The target, a sterol binding protein from Thermoplasmata: MTMEEQLRGLIDKFNKKMAEDEKMRDEVKHLTKTVNIDLDTEKYSFKLENAEIFDFSCTALNEADVVITSTPENLQKLLDKELRPMRAYLTKKITIKGKIQDLMFLKKFF

The starting binder, a nanobody of 121 residues: QVQLQESGGGLVQAGGSLRLSCTYSGQTDSILALGWFRQAPGKERETVATIEVPTGLTQYADAVKGRFTISRDNAKDTVYLEMNSLKPEDTAVYYCASLTVDDDDDVSWNWGQGTQVTVSS

Modelled complex:
């Protein structure tokens, strides 16, 4: 699978979980964020509002509320569950420019 | 487990300065962020300042920007809050906190006991 296909899959899984789990939806529905994922040679973006991710694109927004930076190799390890999200942040395999609560989104997304 | 001990609170006149200290110990390799929070009587606890451990990025509440500075001394396992130009509305119990990750990749805040800061006119 391509990175794009895998990210679209995660987004679909997230949106389905939010539709089915009222408690999880309530934990994130207050967030309104634009997100860039920057893997150096590959860039992606999406929007989060009312506990729904939408407007996924294979381009970066000029300005985003949250910028997730990693490498394709480390992001693939996250997708393969060889690397856990919070541990990845702690060891700098993934970095986030944003607010502290954006770490909690990272855990729910991956 | 991370243990937190605050010190440096007290009574200070408006316009004055105070430096809070918080030593942290235990599983300190698991700390994602450190911060200072405060709670005034009849109000909810609010974020004052945070510092992310991997990046060093700091964030401040609007009410304290330009007056307060969070910093960290890795050699002493200590986080500081330097408070300048203090106002009576800064009167609160100030809590040191750490955001930590456990073996299951779950995160939670750990809180100190708090230290009282009182700013008189």
């Amino acid at each position: 699978m391509t990175m794009e296909e895998q990210l679209r899959g995660l987004i679909d899984k997230f949106n389905k979980k939010m539709a089915e789990d009222e408690k999880m939806r309530d934990e994130v529905k207050h967030l309104t964020k634009t997100v860039n994922i920057d893997l150096d040679t590959e860039k992606y973006s999406f929007k989060l509002e009312n506990a729904e991710i939408f407007d996924f694109s294979c381009t970066a927004l000029n300005e985003a509320d949250v910028v997730i930076t990693s490498t394709p190799e480390n992001l693939q390890k996250l997708l393969d569950k060889e690397l856990r999200p919070m541990r990845a942040y702690l060891t700098k395999k993934i970095t986030i420019k944003g607010k502290i609560q954006d770490l909690m989104f990272l855990k729910k997304f991956f | 487990q991370v243990q937190l001990q605050e010190s440096g609170g007290g009574l200070v006149q408006a316009g004055g300065s105070l430096r809070l200290s918080c030593t942290y110990s235990g599983q300190t390799d698991s700390i994602l962020a450190l911060g200072w929070f405060r709670q005034a009587p009849g109000k909810e606890r609010e974020t004052v300042a945070t510092i992310e451990v991997p990046t060093g990025l700091t964030q401040y509440a609007d009410a304290v920007k330009g007056r307060f500075t969070i910093s960290r001394d890795n050699a002493k396992d200590t986080v500081y809050l330097e408070m300048n130009s203090l106002k009576p509305e800064d009167t609160a119990v100030y809590y040191c906190a750490s955001l930590t990750v456990d073996d299951d990749d779950d995160v939670s805040w750990n809180w100190g006991q708090g230290t009282q800061v009182t700013v008189s006119s």

The site combined a helical stretch of the target, from Pro85 to Leu90, with a second around Ile100, Leu103 and Met104. Its nonpolar side chains lay among positively charged ones, including Arg84, Arg87 and Lys107, and all three of the nanobody's CDR loops reached it. Numbering is sequential along each chain, not by an antibody scheme. All structures and binding effects described here were predicted by computer, not measured.

The first round made the edit Asp105→Asn in the binder's CDR3. The aspartate had lain against the target's Arg84 and Met86, hydrogen bonded to the backbone of Met86 and Arg87, and bonded through its own backbone to Lys107. Computed binding went down. Asparagine kept the packing and the Met86 bond but lost those to Arg87 and Lys107, and the binder's Asp102 also let go of Arg87. A carboxylate probably suited these backbone NH groups and their positive surroundings better than a neutral amide.

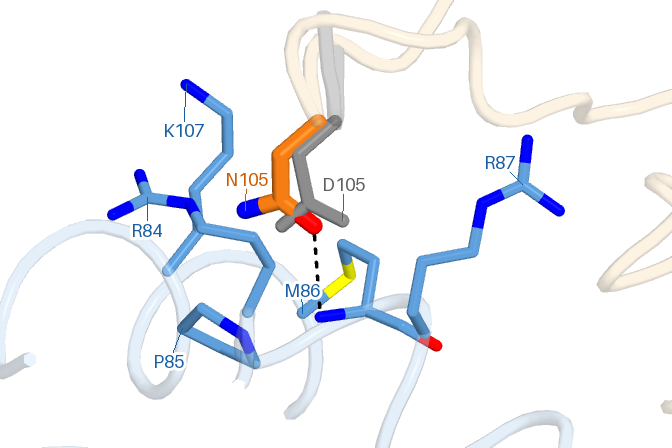
Asp105→Asn beside target Arg84, Met86, Arg87 and Lys107, with the old side chain gray, the new one orange and the target's residues blue. Only one of the repeated predictions is pictured each time, with dashes for its possible hydrogen bonds; only those that persist from model to model count as bonds in the text.

Round two tried Asp105→Ile, replacing the same hydrogen-bonding aspartate with a branched hydrocarbon. By the model, this variant was far less likely to bind, and it could not be placed reliably on the target. Isoleucine's side chain cannot accept hydrogen bonds, so it presumably left the target's backbone without a partner.

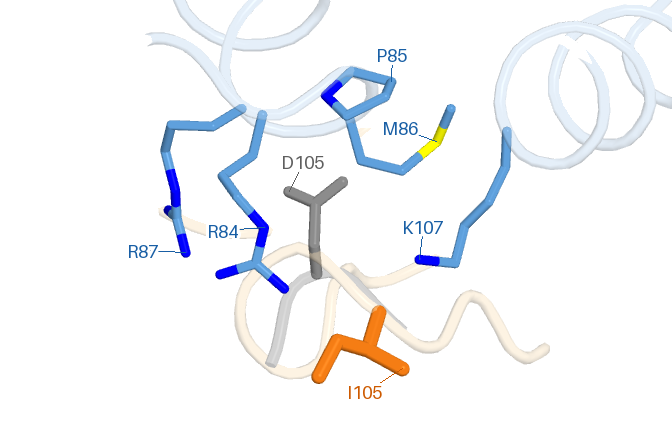
Asp105→Ile, overlaid on the earlier design's pose, with target Arg84, Met86, Arg87 and Lys107.

In round three, Ala33→Gly removed a CDR1 methyl group that only grazed the target's Ile100. The modelled interaction got weaker. Glycine still brushed Ile100, but contacts shifted elsewhere: the binder's Leu32 gained target Leu103, its Gln59 left Lys99, and the backbone bond to Arg84 passed from Asp104 to Asp103. Glycine's flexibility may have unsettled the loop.

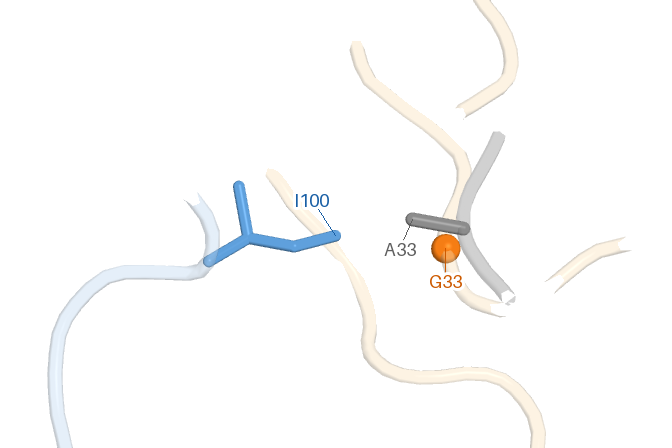
Ala33→Gly next to target Ile100.

Round four, Leu57→Val, shortened a CDR2 residue that had made slight contact with the target's Lys97. Computed binding stayed about level, and the edit was not kept. Valine had no lasting contact, and binder Asp105 lost its backbone bond to Lys107. Position 57 seemed to contribute little.

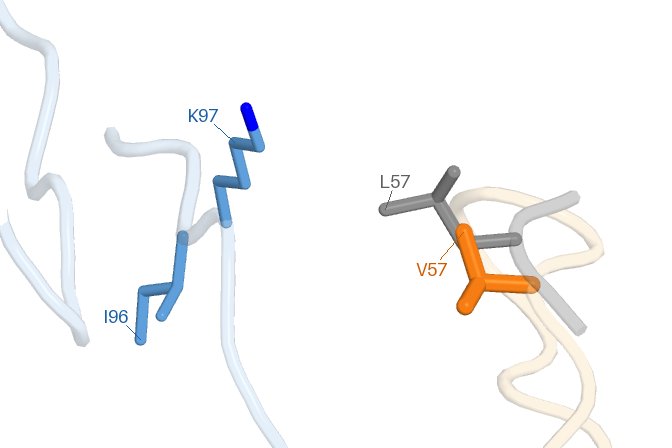
Leu57→Val near target Ile96 and Lys97.

Round five paired Pro54→Leu in CDR2 with Asp104→Phe in CDR3. The proline had rested on the target's Tyr89, Leu90 and Lys92, while the aspartate's backbone bonded to Arg84. Together the edits were expected to enhance affinity, and this became the best design so far. Leu54 packed on Tyr89 and Leu90, whereas Phe104 only skimmed Arg84 and Lys107. The binder's Ser30 gained a hydrogen bond to Arg87, its Leu99 reached Ile100 and its Val101 reached Leu90, although Thr50, Glu52 and Gln59 each gave up a contact. Better nonpolar packing is a plausible cause, but neither edit was tested alone.

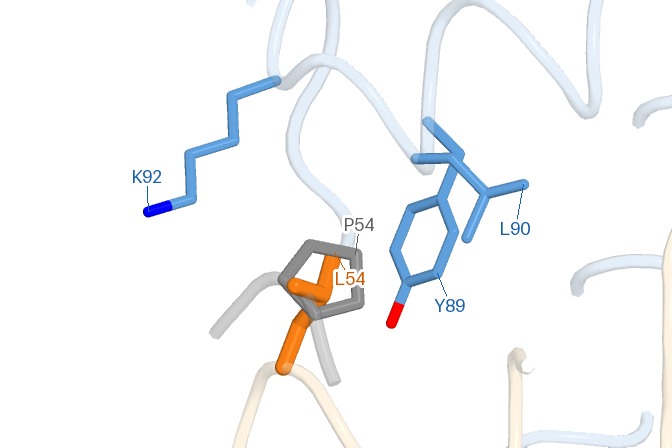
Pro54→Leu with target Tyr89, Leu90 and Lys92.

In round six, Ser30→Asp replaced the CDR1 serine that now hydrogen bonded to the target's Arg87. Predicted affinity hardly moved, so serine stayed. The aspartate formed a salt bridge with the same arginine, but the cost of stripping water from both charges may have offset their attraction.

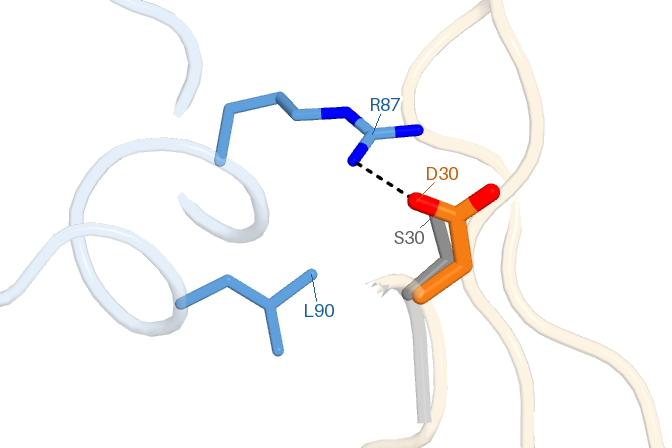
Ser30→Asp with target Arg87 and Leu90.

Round seven introduced Leu99→Asn in CDR3, where the binder's leucine lay against the target's Ile100. The edit was expected to reduce affinity. Asparagine found no stable partner, probably because a short polar amide could not replace leucine's hydrophobic contact.

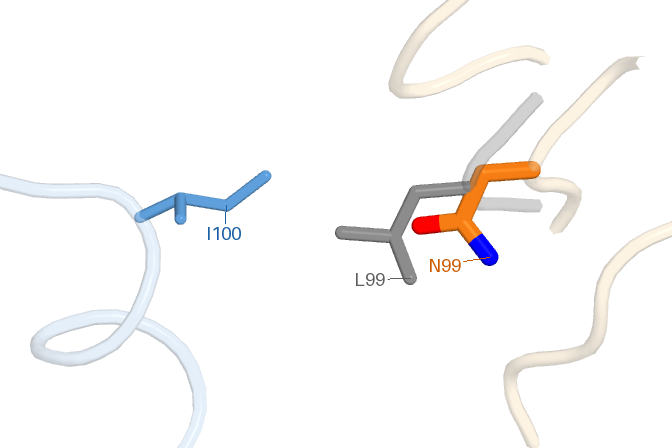
Leu99→Asn beside target Ile100.

Round eight combined Leu99→Asn with Asp105→Ser, changing both the leucine on target Ile100 and the aspartate bonded to the backbone of Met86 and Arg87. Computed binding fell steeply, and no dependable binding pose emerged. The drop exceeded that for Leu99→Asn alone, suggesting that serine's small, uncharged hydroxyl was a poor substitute for the carboxylate.

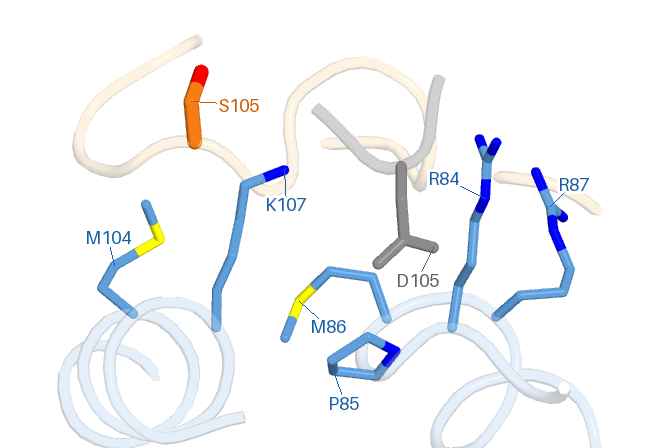
Asp105→Ser, overlaid on the earlier design's pose, with target Arg84, Met86, Arg87, Met104 and Lys107.

The edit in round nine was Thr58→Ala, at a CDR2 residue with no persistent target contact. The variant was about as likely to bind as before, by the model, and was set aside. Alanine likewise stayed clear of the target, and the loss of binder Asp103's backbone bond to Arg84 carried no evident cost.

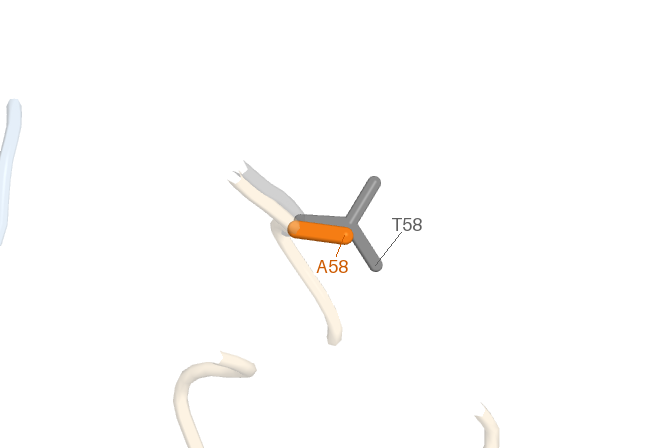
Thr58→Ala, with no target residue near enough to be drawn.

Round ten joined Ser30→Lys to Asp105→Asn. The serine had bonded to the target's Arg87, and the aspartate to the backbone of that residue and Met86. The modelled interaction became much weaker, leaving the binder's position uncertain. Asn105 had already been unfavorable in the starting design, and a lysine facing Arg87 may have added charge repulsion, though that edit was not isolated.

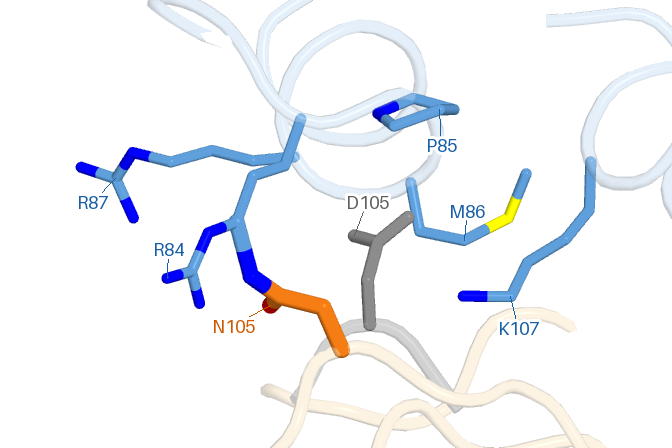
Asp105→Asn with target Arg84, Met86, Arg87 and Lys107.

Round eleven brought Ala33→Lys and Phe104→Gln. The alanine by then packed against the target's Ile100, and the phenylalanine lightly touched Arg84 and Lys107. Computed binding was essentially unchanged, and neither edit was retained. Lys33 only grazed Ile100 and Gln104 made no steady contact, while binder Leu99 left Ile100 and the backbone bonds from Asp103 to Arg84 and Asp105 to Lys107 disappeared. The contacts do not explain this tolerance, but the aromatic ring at 104 appeared dispensable.

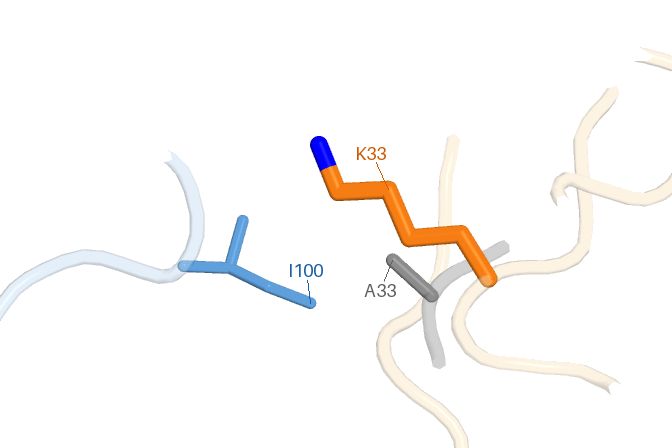
Ala33→Lys next to target Ile100.

In round twelve, Asp29→Ser altered a CDR1 residue at the fringe of the target's Arg87 and Leu90. Expected affinity remained much the same, and the aspartate stayed. Serine touched the same residues just as faintly, so a charge this loosely engaged probably added little.

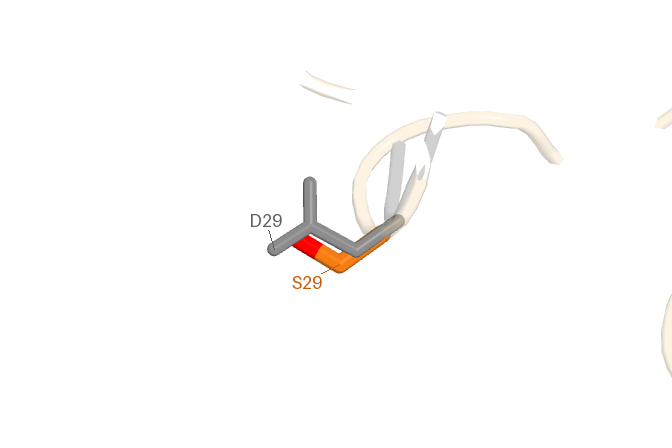
Asp29→Ser, with no target residue close enough to be shown.

Round thirteen tested Val107→Pro in CDR3, where the valine sat against the target's Met86 and Met104. Computed binding went up, making this the best design so far. Proline kept both methionine contacts, while binder Leu99 gained Met104 and Asp105 formed a salt bridge with the target's Lys107. The ring may have stiffened the loop in a shape that presented these residues well.

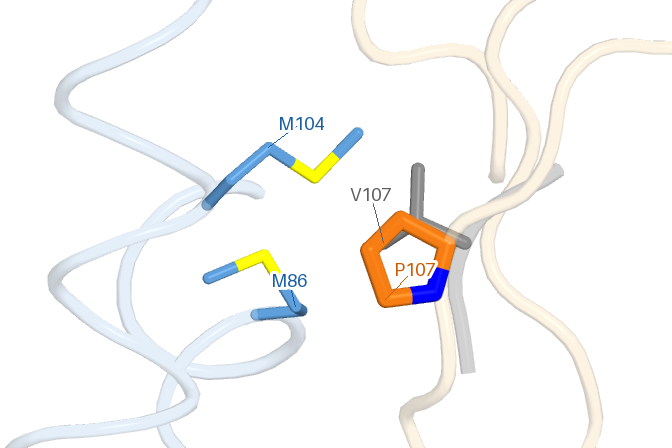
Val107→Pro against target Met86 and Met104.

Round fourteen made the CDR2 edit Glu52→Gln. At this stage the glutamate packed on the target's Ile100 and hydrogen bonded to its backbone. The modelled interaction grew stronger, and the edit was carried forward. Glutamine bonded to the backbone of Gly98 and lay against Leu103 as well as Ile100. The binder's Gln59 took up a bond to the Ile100 backbone, its Trp109 packed on Ile100, and the Phe104 backbone bonded to Lys107. A neutral amide can donate a hydrogen bond to a carbonyl, and was probably easier than a carboxylate to bury here.

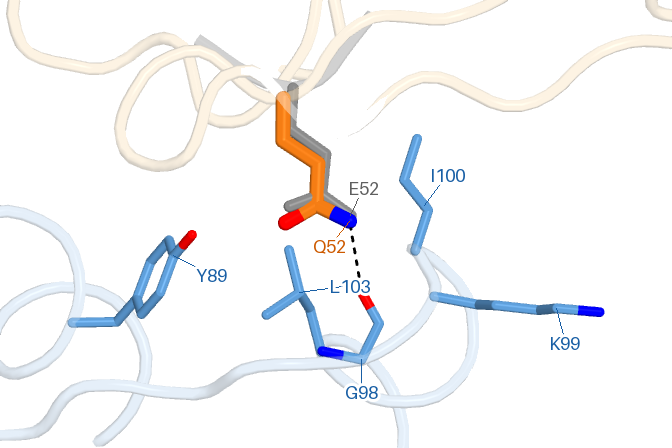
Glu52→Gln among target Tyr89, Gly98, Lys99, Ile100 and Leu103.

In round fifteen, Leu32→Phe enlarged a CDR1 side chain that rested on the target's Tyr89 and Leu90. The variant was much less likely to bind, by the model. Phenylalanine kept those contacts and added Met86, while binder Trp109 lost Ile100. The contacts alone hardly account for so large a drop, though the rigid ring may have crowded a space that suited leucine.

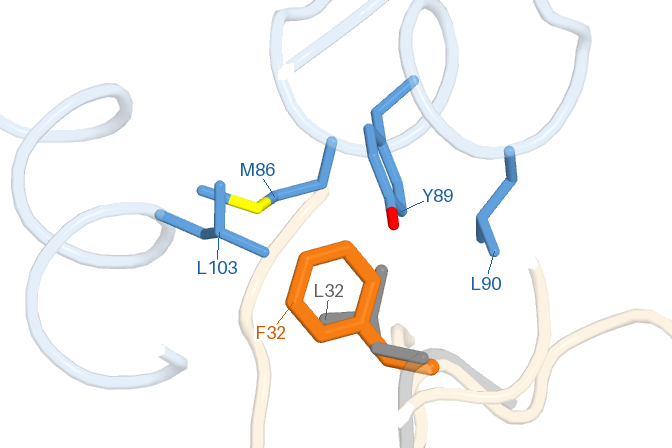
Leu32→Phe with target Met86, Tyr89, Leu90 and Leu103.

Round sixteen applied Ser30→Asp and Gln52→Asn. The serine had bonded to the target's Arg87, while the glutamine bonded to the Gly98 backbone and packed on Ile100 and Leu103. Computed binding declined, and the edits were dropped. Asp30 again formed its salt bridge. Asn52 retained Ile100 but bonded to Tyr89, losing Gly98 and Leu103, while binder Thr50 and Trp109 left Ile100 and Leu54 left Leu90. Since Ser30→Asp had made little difference earlier, the shorter reach of asparagine was the likelier cause.

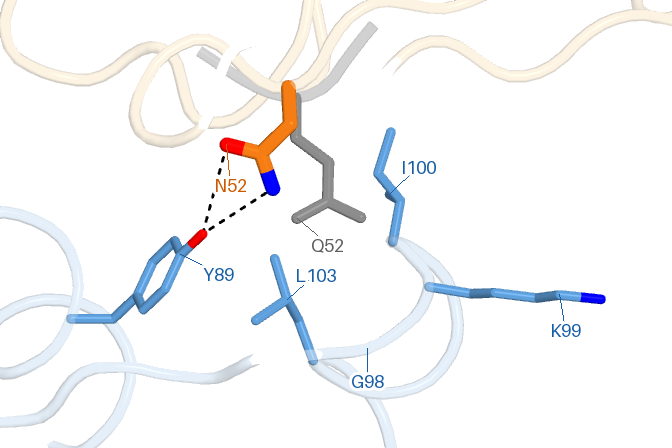
Gln52→Asn among target Tyr89, Gly98, Lys99, Ile100 and Leu103.

The best design overall came from round fourteen and carried Glu52→Gln, Pro54→Leu, Asp104→Phe and Val107→Pro. It was predicted to be far more likely to bind than the starting nanobody, and its interface was modelled with confidence.

Its sequence: QVQLQESGGGLVQAGGSLRLSCTYSGQTDSILALGWFRQAPGKERETVATIQVLTGLTQYADAVKGRFTISRDNAKDTVYLEMNSLKPEDTAVYYCASLTVDDFDDPSWNWGQGTQVTVSS

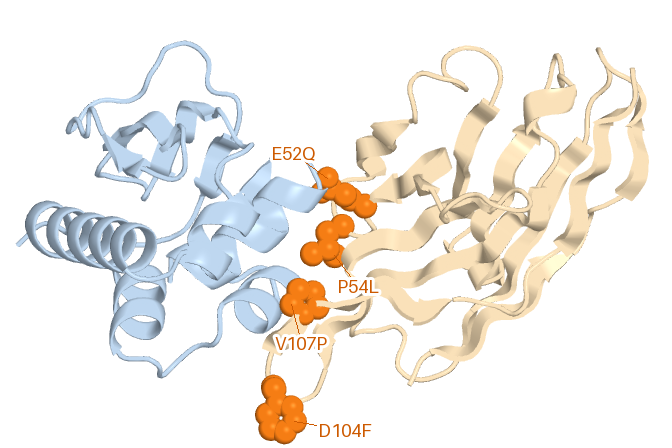
The whole final complex, with the target pale blue, the binder pale orange and the side chains that differ from the start as orange spheres.

The predictions favored a binder with aspartate at position 105, meeting the target's Met86 and Arg87 backbone and its Lys107. Around this anchor they favored nonpolar side chains of moderate size: leucine at 32 against Tyr89 and Leu90, leucine at 99 near Ile100 and Met104, and proline at 107 on the methionines. Leucine at 54 also lay on Tyr89 and Leu90, though its benefit was seen only together with the edit at 104. Position 52 did best with glutamine, neutral and long enough to reach Gly98 and Leu103. Positions 29, 57 and 58 tolerated the edits tried, and an added salt bridge at 30 brought no computed gain. The predictions argued against giving up the carboxylate at 105, and against phenylalanine at 32, glycine at 33, asparagine at 99 and, less certainly, asparagine at 52 or lysine at 30.